Notes on a nanobody designed against an Activator of Hsp90 ATPase homologue 1/2-like C-terminal domain-containing protein

Target sequence: MTFDPTGSESQITLTRTIAAPVEDVFAAWTDPALLEQWQADEVETEPFEGGEYRYFMAGDAEDPTDLVVTGRYIEFVENERLVMSWVASVVGDDDGNAEDGEGQIFVLEIDFREVAGGGTSITIVERGLAHADAESRIFSIEAWSQAIEHLAELME

Starting nanobody, numbered sequentially along the chain: QVQLQESGGGLVQAGGSLRLSCAASGNFSRSRVTGWYRQAPGKERELVAGILSDDSLLYADSVKGRFTISRDNAKNTVYLQMNSLKPEDTAVYYCAVFVLRGPSVNIRTEYWGQGTQVTVSS

The two are predicted to dock like this:
Amino acid sequence: MTFDPTGSESQITLTRTIAAPVEDVFAAWTDPALLEQWQADEVETEPFEGGEYRYFMAGDAEDPTDLVVTGRYIEFVENERLVMSWVASVVGDDDGNAEDGEGQIFVLEIDFREVAGGGTSITIVERGLAHADAESRIFSIEAWSQAIEHLAELME
Amino acid sequence: QVQLQESGGGLVQAGGSLRLSCAASGNFSRSRVTGWYRQAPGKERELVAGILSDDSLLYADSVKGRFTISRDNAKNTVYLQMNSLKPEDTAVYYCAVFVLRGPSVNIRTEYWGQGTQVTVSS
């Protein structure tokens, strides 16, 4: 199989312009207090290159499952770029079962660029072996598109 | 607990039309993808058509121009209009809903209907 570093195999890409200054948009990806408003219920971060992070997402009536995401900032360039690894797991399910997509590793690359008028263009690339499958890409596009809409509502 | 019920399948002559419905019991508050899948005897289940939360649509190449997916949110129902049916469209058709838990995870809840048979005779 041929790897194409400029192609879109095994990845998805989304771009969004947010009407907010770049430092505010960047902080929304690294500041626990901001992350808790659009990404997760409880967030811990070490906001520097090599730092770890953890998100907790409580279940509700629609889906009672609690989830934890853990990962690391692989690249951390203030107001310009983040590269993050992450792995999700189910909390509170003690039957030892991990077949529901748990344990898949993704790498998220986010570039932040100032645009005219004081806004920020973000480009998000999510890479992972699962994205060789078109359904995986569709699901991630849906999930990220909805999350990024919430981020824009928060910032604007 | 969400349940999906397909209806509208049956026997039809080639060139004919059928409309499948997928009614969901309960409401969804989260980001989700709804899809129609089909499985012919001896074949793997395949995605036929999908609809995203923003009404973006996806079709398998084999059905483009002939099938249309649509949604009525007031009735909590997704439809598959199948026109110009061919014998190779013969399969059990399944409705599925994939409820997503946010973009940082690839963990999802899957709901599947029991399926409805579509048979296209020549």

All structures and binding outcomes here are computed predictions, not assay measurements.

The first candidate is N106W, in the nanobody's CDR3, where the asparagine only grazes target Q104 and F106. The swap is predicted to diminish binding. The tryptophan finds no lasting contact with the target, so it probably adds bulk with nothing in return. The starting sequence remains the best design so far.

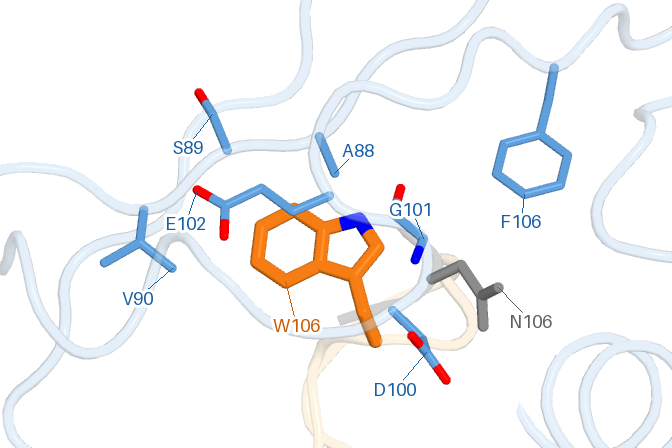
N106W near target residues including V90, E102 and F106, with the old side chain gray, the new one orange and the target's residues blue. The close-ups each come from a single predicted structure, whose polar contacts are dashed; the text goes by what most predictions agree on, which may be fewer bonds.

R101D changes a CDR3 arginine that forms a salt bridge with target D63, packs against D63 and L67, and hydrogen-bonds to the backbone of A58 and T65. Computed binding goes down sharply. The aspartate still lies against D63 and L67, but loses the hydrogen bonds and puts a negative charge beside D63. Repulsion in place of attraction is a likely cause, and the arginine stays.

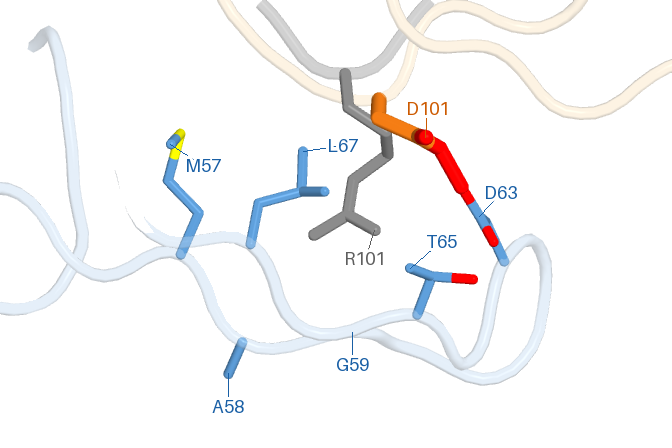
R101D with target A58, D63, T65 and L67.

In CDR2, S53V replaces a serine that hydrogen-bonds to target E142 through both its side chain and its backbone. The result is a large predicted loss. Valine keeps the backbone bond and rests on E142 and Q146, but has no hydroxyl to offer the glutamate. Nonpolar contact seems a poor substitute beside this charged group, and the swap is dropped.

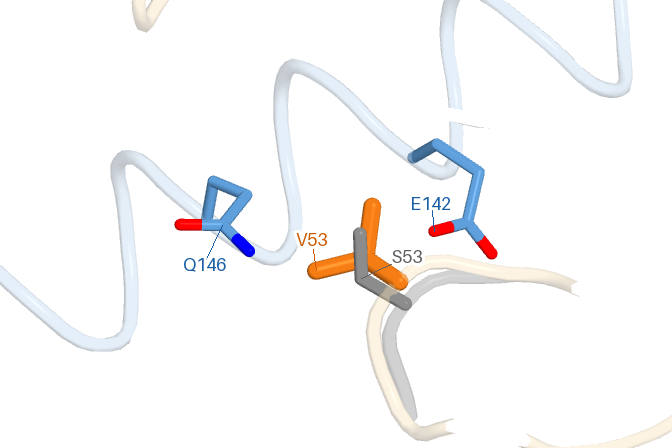
S53V with target E142 and Q146.

Next is L100Y, at a CDR3 leucine that sits against F139, E142 and A143 on a target helix. It is predicted to diminish binding greatly. The model cannot place this candidate on the target with confidence, so there are no new contacts to interpret. The ring may be too large for the space, but that is a guess. Leucine is retained.

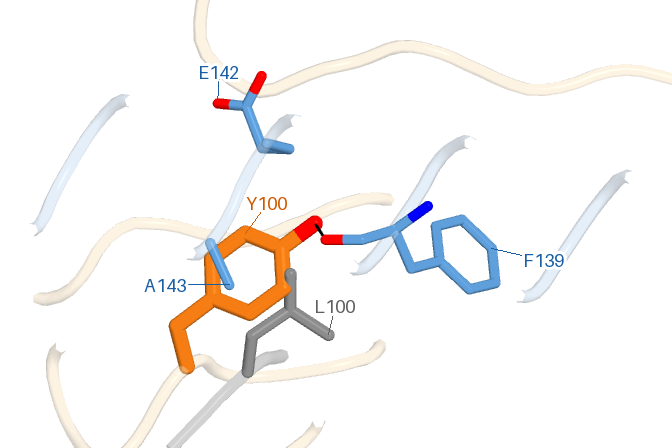
L100Y with target F139, E142 and A143.

R101H/P103K/S104Y changes CDR3 in several places. Binder R101 holds the salt bridge to target D63, P103 rests on target W144, and S104 just brushes target W86. Together the swaps bring a steep predicted loss. The lysine hydrogen-bonds to Q39 and touches W144, and the tyrosine packs against M57, V69 and W86. The histidine hydrogen-bonds to D63 but gives up the salt bridge and the bonds to the target backbone. That may outweigh the additions, although no swap is tested alone and none is kept.

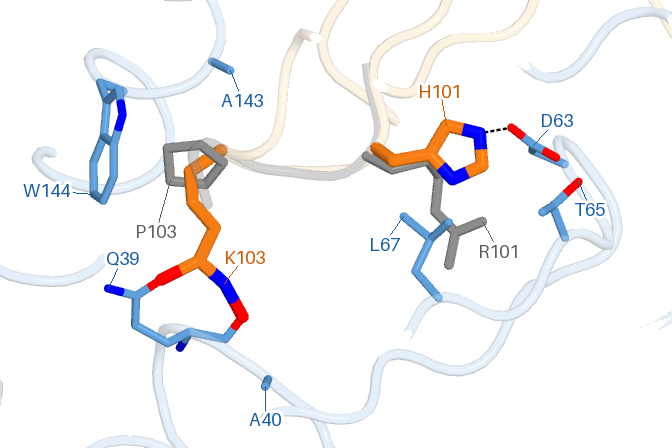
P103K and R101H with target Q39, D63, T65, L67 and W144.

N27W/F98W/V105L spans CDR1 and CDR3. Binder N27 lightly touches target E62, F98 packs against target F139, and V105 has no consistent partner. Computed binding falls a long way. The tryptophans make much the same contacts as the residues they replace, while the leucine reaches V69 and W86 and binder S104 meets W144. These contacts do not explain the loss, and the set is discarded.

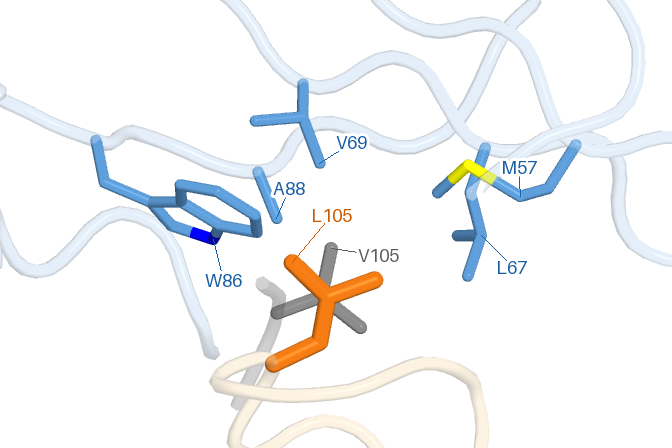
V105L with target residues including V69 and W86.

S29D alters a CDR1 serine whose side chain and backbone both hydrogen-bond to target E62. Predicted binding is essentially unchanged. The aspartate makes no stable contact, but neighboring binder R30 gains a salt bridge to E62, which may compensate. The starting sequence is still the best design so far.

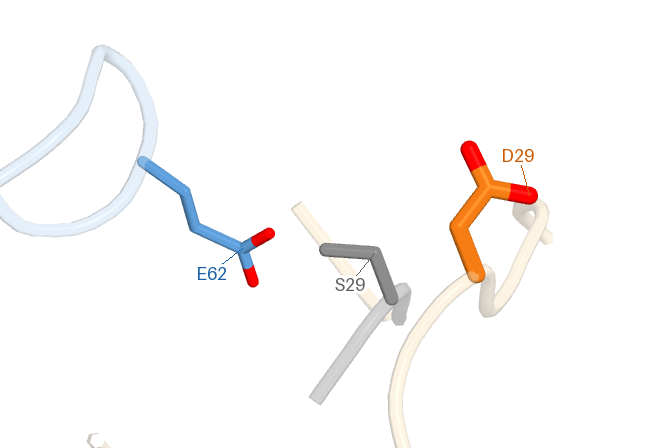
S29D with target E62.

L58Y changes a CDR2 leucine that packs against target I138. This swap is predicted to boost binding. The tyrosine keeps I138 and extends to A134, while binder L52 picks up target I141. The broader side chain probably covers more of this helix's nonpolar face. The L58Y candidate becomes the best design so far.

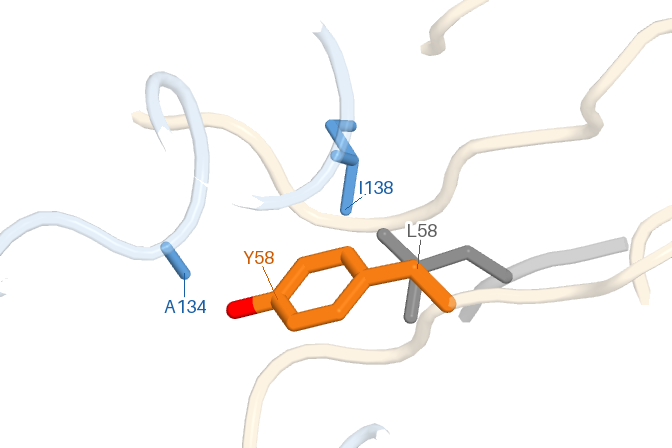
L58Y with target A134 and I138.

On that background comes S31H/S104V/V105G. In the current model, CDR1 S31 lies against target E142 and Q146. In CDR3, S104 skims target A88, and V105 contacts target F106, S136, F139 and S140. Computed binding goes up. The new valine at 104 settles onto M57, L67 and A88, the histidine keeps Q146, and the glycine makes only light contact. Binder R101 also gains a bond to the backbone of D63. Valine suits the hydrophobic strand surface, and glycine may help the loop bend toward it, but the credit cannot be divided. All three swaps are carried forward.

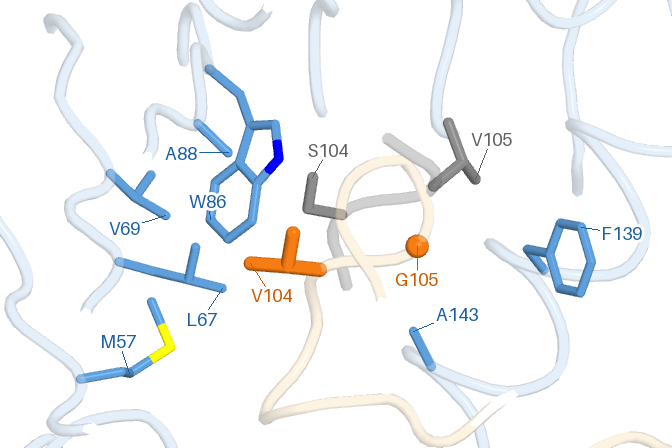
S104V and V105G with target M57, L67, A88, F139 and A143.

R108Y replaces a CDR3 arginine that forms a salt bridge with target E135 and leans on F139. There is no appreciable predicted change. Tyrosine preserves the F139 contact without the salt bridge, which suggests that this charge pair contributes little. The best design so far keeps its arginine.

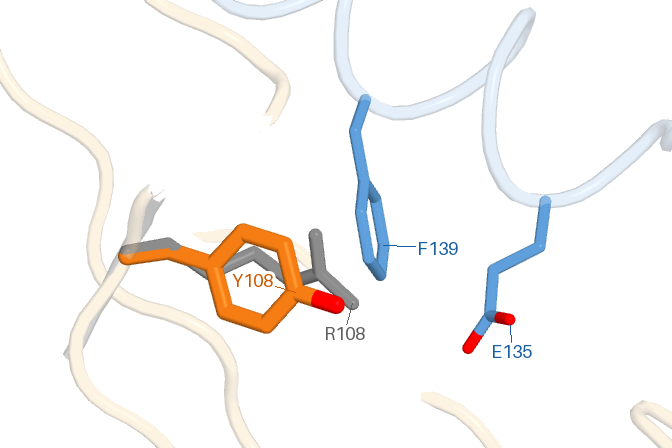
R108Y with target E135 and F139.

Near the end of CDR3, Y111N changes a tyrosine that hydrogen-bonds to the backbone of target E62. A large predicted loss follows. Asparagine has no steady hold on the target, and a new contact between binder V104 and target W86 does not make up for it. The shorter side chain probably cannot reach the E62 loop, and the ring may also have supported CDR3. Tyrosine stays.

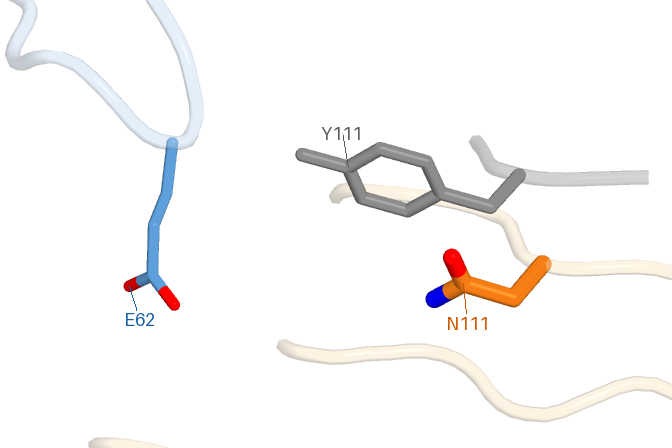
Y111N with target E62.

P103F swaps a CDR3 proline that now touches target Q39, W86 and W144. The candidate shows a predicted gain. Phenylalanine keeps those partners and adds Y55 and V69. Nearby, binder V104 reaches W86 and R101 bonds to the backbone of M57, although the L52 contact with I141 and the L100 contact with F139 disappear. The benefit could come from filling a largely aromatic site, from freeing the backbone of proline's constraint, or both. This is now the best design so far.

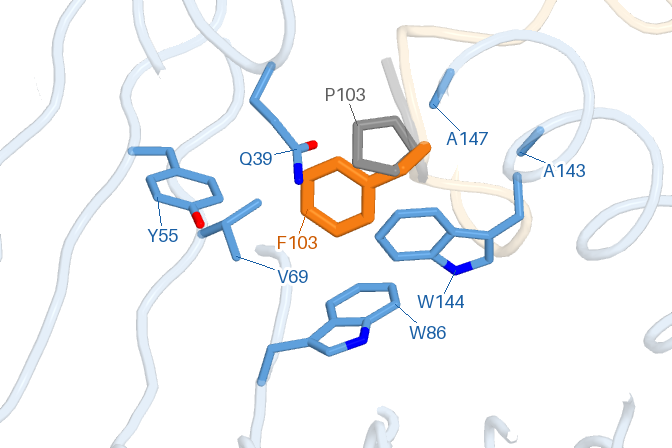
P103F with target Q39, Y55, V69, W86 and W144.

Y111W returns to the binder tyrosine that bonds to the backbone of target E62. Computed binding holds level. Tryptophan loses the hydrogen bond but packs against E62. Set beside the asparagine result, this suggests that a large aromatic side chain matters more here than that particular bond. The swap is not adopted.

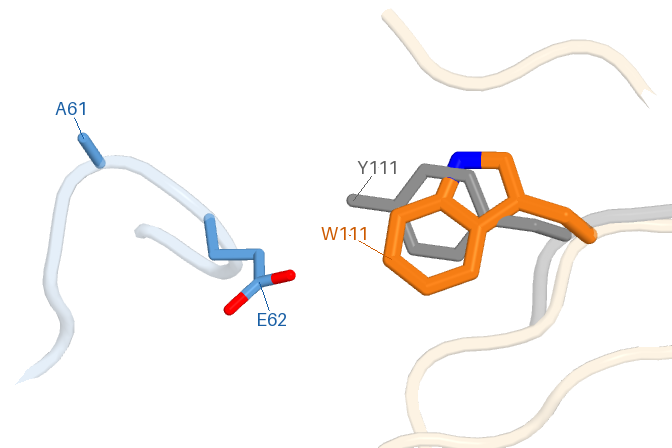
Y111W with target A61 and E62.

T109I changes a CDR3 threonine that both hydrogen-bonds to and packs against target D63. The prediction hardly moves. Isoleucine retains only the packing, so the hydroxyl appears dispensable, perhaps because binder R101 already engages D63. Threonine remains in place.

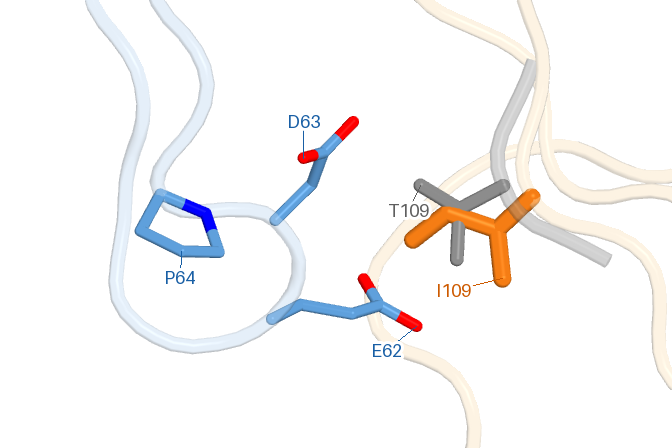
T109I with target E62, D63 and P64.

T109K puts a lysine in place of the same threonine and its hydrogen bond to target D63. Predicted binding stays about where it was. The lysine touches D63 without forming a salt bridge, while binder R30 and R101 lose packing against E62 and D63, respectively. A positive charge near an acidic loop does not seem to be enough in itself, and the swap is set aside.

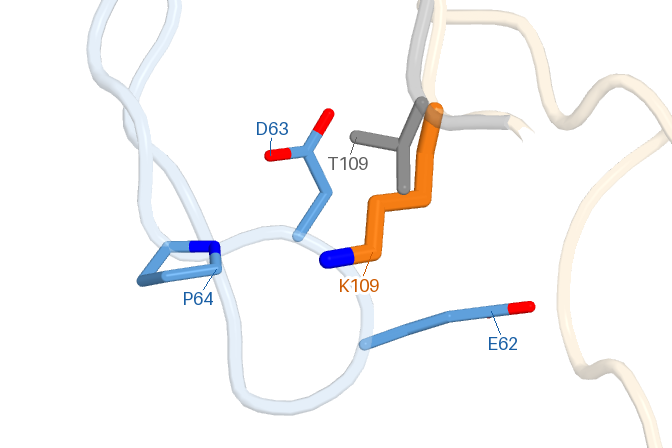
T109K with target E62, D63 and P64.

In CDR1, F28I replaces a phenylalanine lying against target E62. It brings neither a predicted gain nor a predicted loss. Isoleucine scarcely reaches E62, while binder R30 trades its packing on that glutamate for a salt bridge. The ring's contact appears minor or easily replaced, and the best design so far is unchanged.

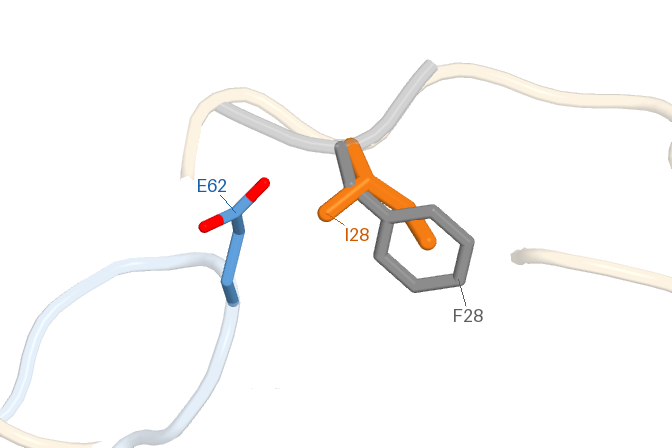
F28I with target E62.

F103G removes the CDR3 side chain that sits among target Q39, Y55, V69, W86 and W144. Computed binding is about the same. The glycine backbone hydrogen-bonds to W86 and to the backbone of A143, and binder G102 bonds to Q39 through its own backbone. A flexible loop apparently can replace ring packing with polar contacts, so the earlier predicted gain from P103F may owe something to removing proline. Phenylalanine is kept.

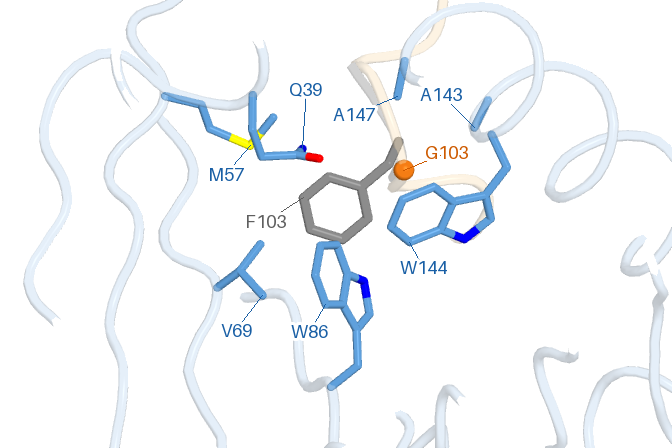
F103G with target Q39, W86, A143 and W144.

F98Y/L100S/R101Y alters CDR3 again. Binder F98 packs against target F139, L100 rests on E142 and A143, and R101 pairs with D63 while bonding to the backbone of M57, A58 and T65. The combination is predicted to diminish binding. The tyrosine at 98 adds a hydrogen bond to E135, but the serine only grazes A143. The tyrosine at 101 hydrogen-bonds to D63 and packs nearby, without the salt bridge or the backbone bonds. The losses at 100 and 101 plausibly outweigh the additions, though their effects cannot be separated. None of these swaps is retained.

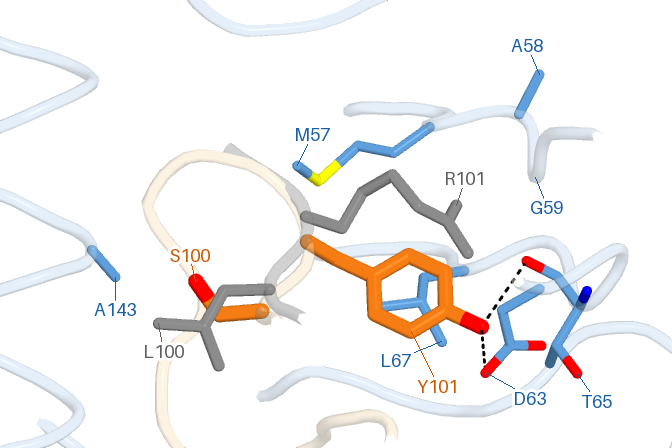
R101Y and L100S with target M57, A58, D63, T65 and A143.

The best design overall carries S31H/L58Y/P103F/S104V/V105G. It shows a large predicted gain in binding over the start, and its interface is modelled with confidence.

Final nanobody: QVQLQESGGGLVQAGGSLRLSCAASGNFSRHRVTGWYRQAPGKERELVAGILSDDSLYYADSVKGRFTISRDNAKNTVYLQMNSLKPEDTAVYYCAVFVLRGFVGNIRTEYWGQGTQVTVSS

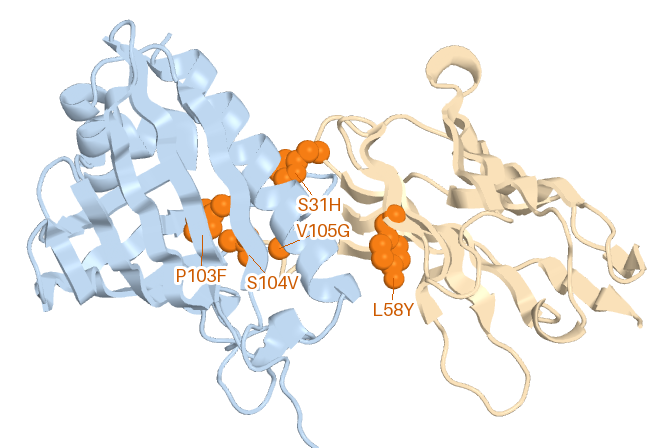
The final complex, with the target pale blue, the binder pale orange and the side chains that differ from the start as orange spheres.

Against the target's acidic loop around E62 and D63, the predictions favor arginine at binder position 101, where it can pair with D63 and bond to the surrounding backbone. Every candidate that replaces it has lower computed binding, though only aspartate is tried alone. They also favor a large aromatic residue at 111, either tyrosine or tryptophan. Along the target helix from A134 to Q146, they favor tyrosine at binder 58 over I138, a serine hydroxyl at 53 for E142, and leucine at 100. Binder V33 and F98 cover target F139 in the final model.

On the hydrophobic surface around target M57, L67 and W86, the predictions favor valine at binder 104, introduced together with G105 and H31, and either phenylalanine or glycine at 103. Binder positions 28, 29, 108 and 109 tolerate the swaps tried. The predictions argue against a negative charge at 101, valine at 53, tyrosine at 100, a short polar residue at 111 and tryptophan at 106, and they give no reason to trade the polar contacts of S53 and R101 for extra packing.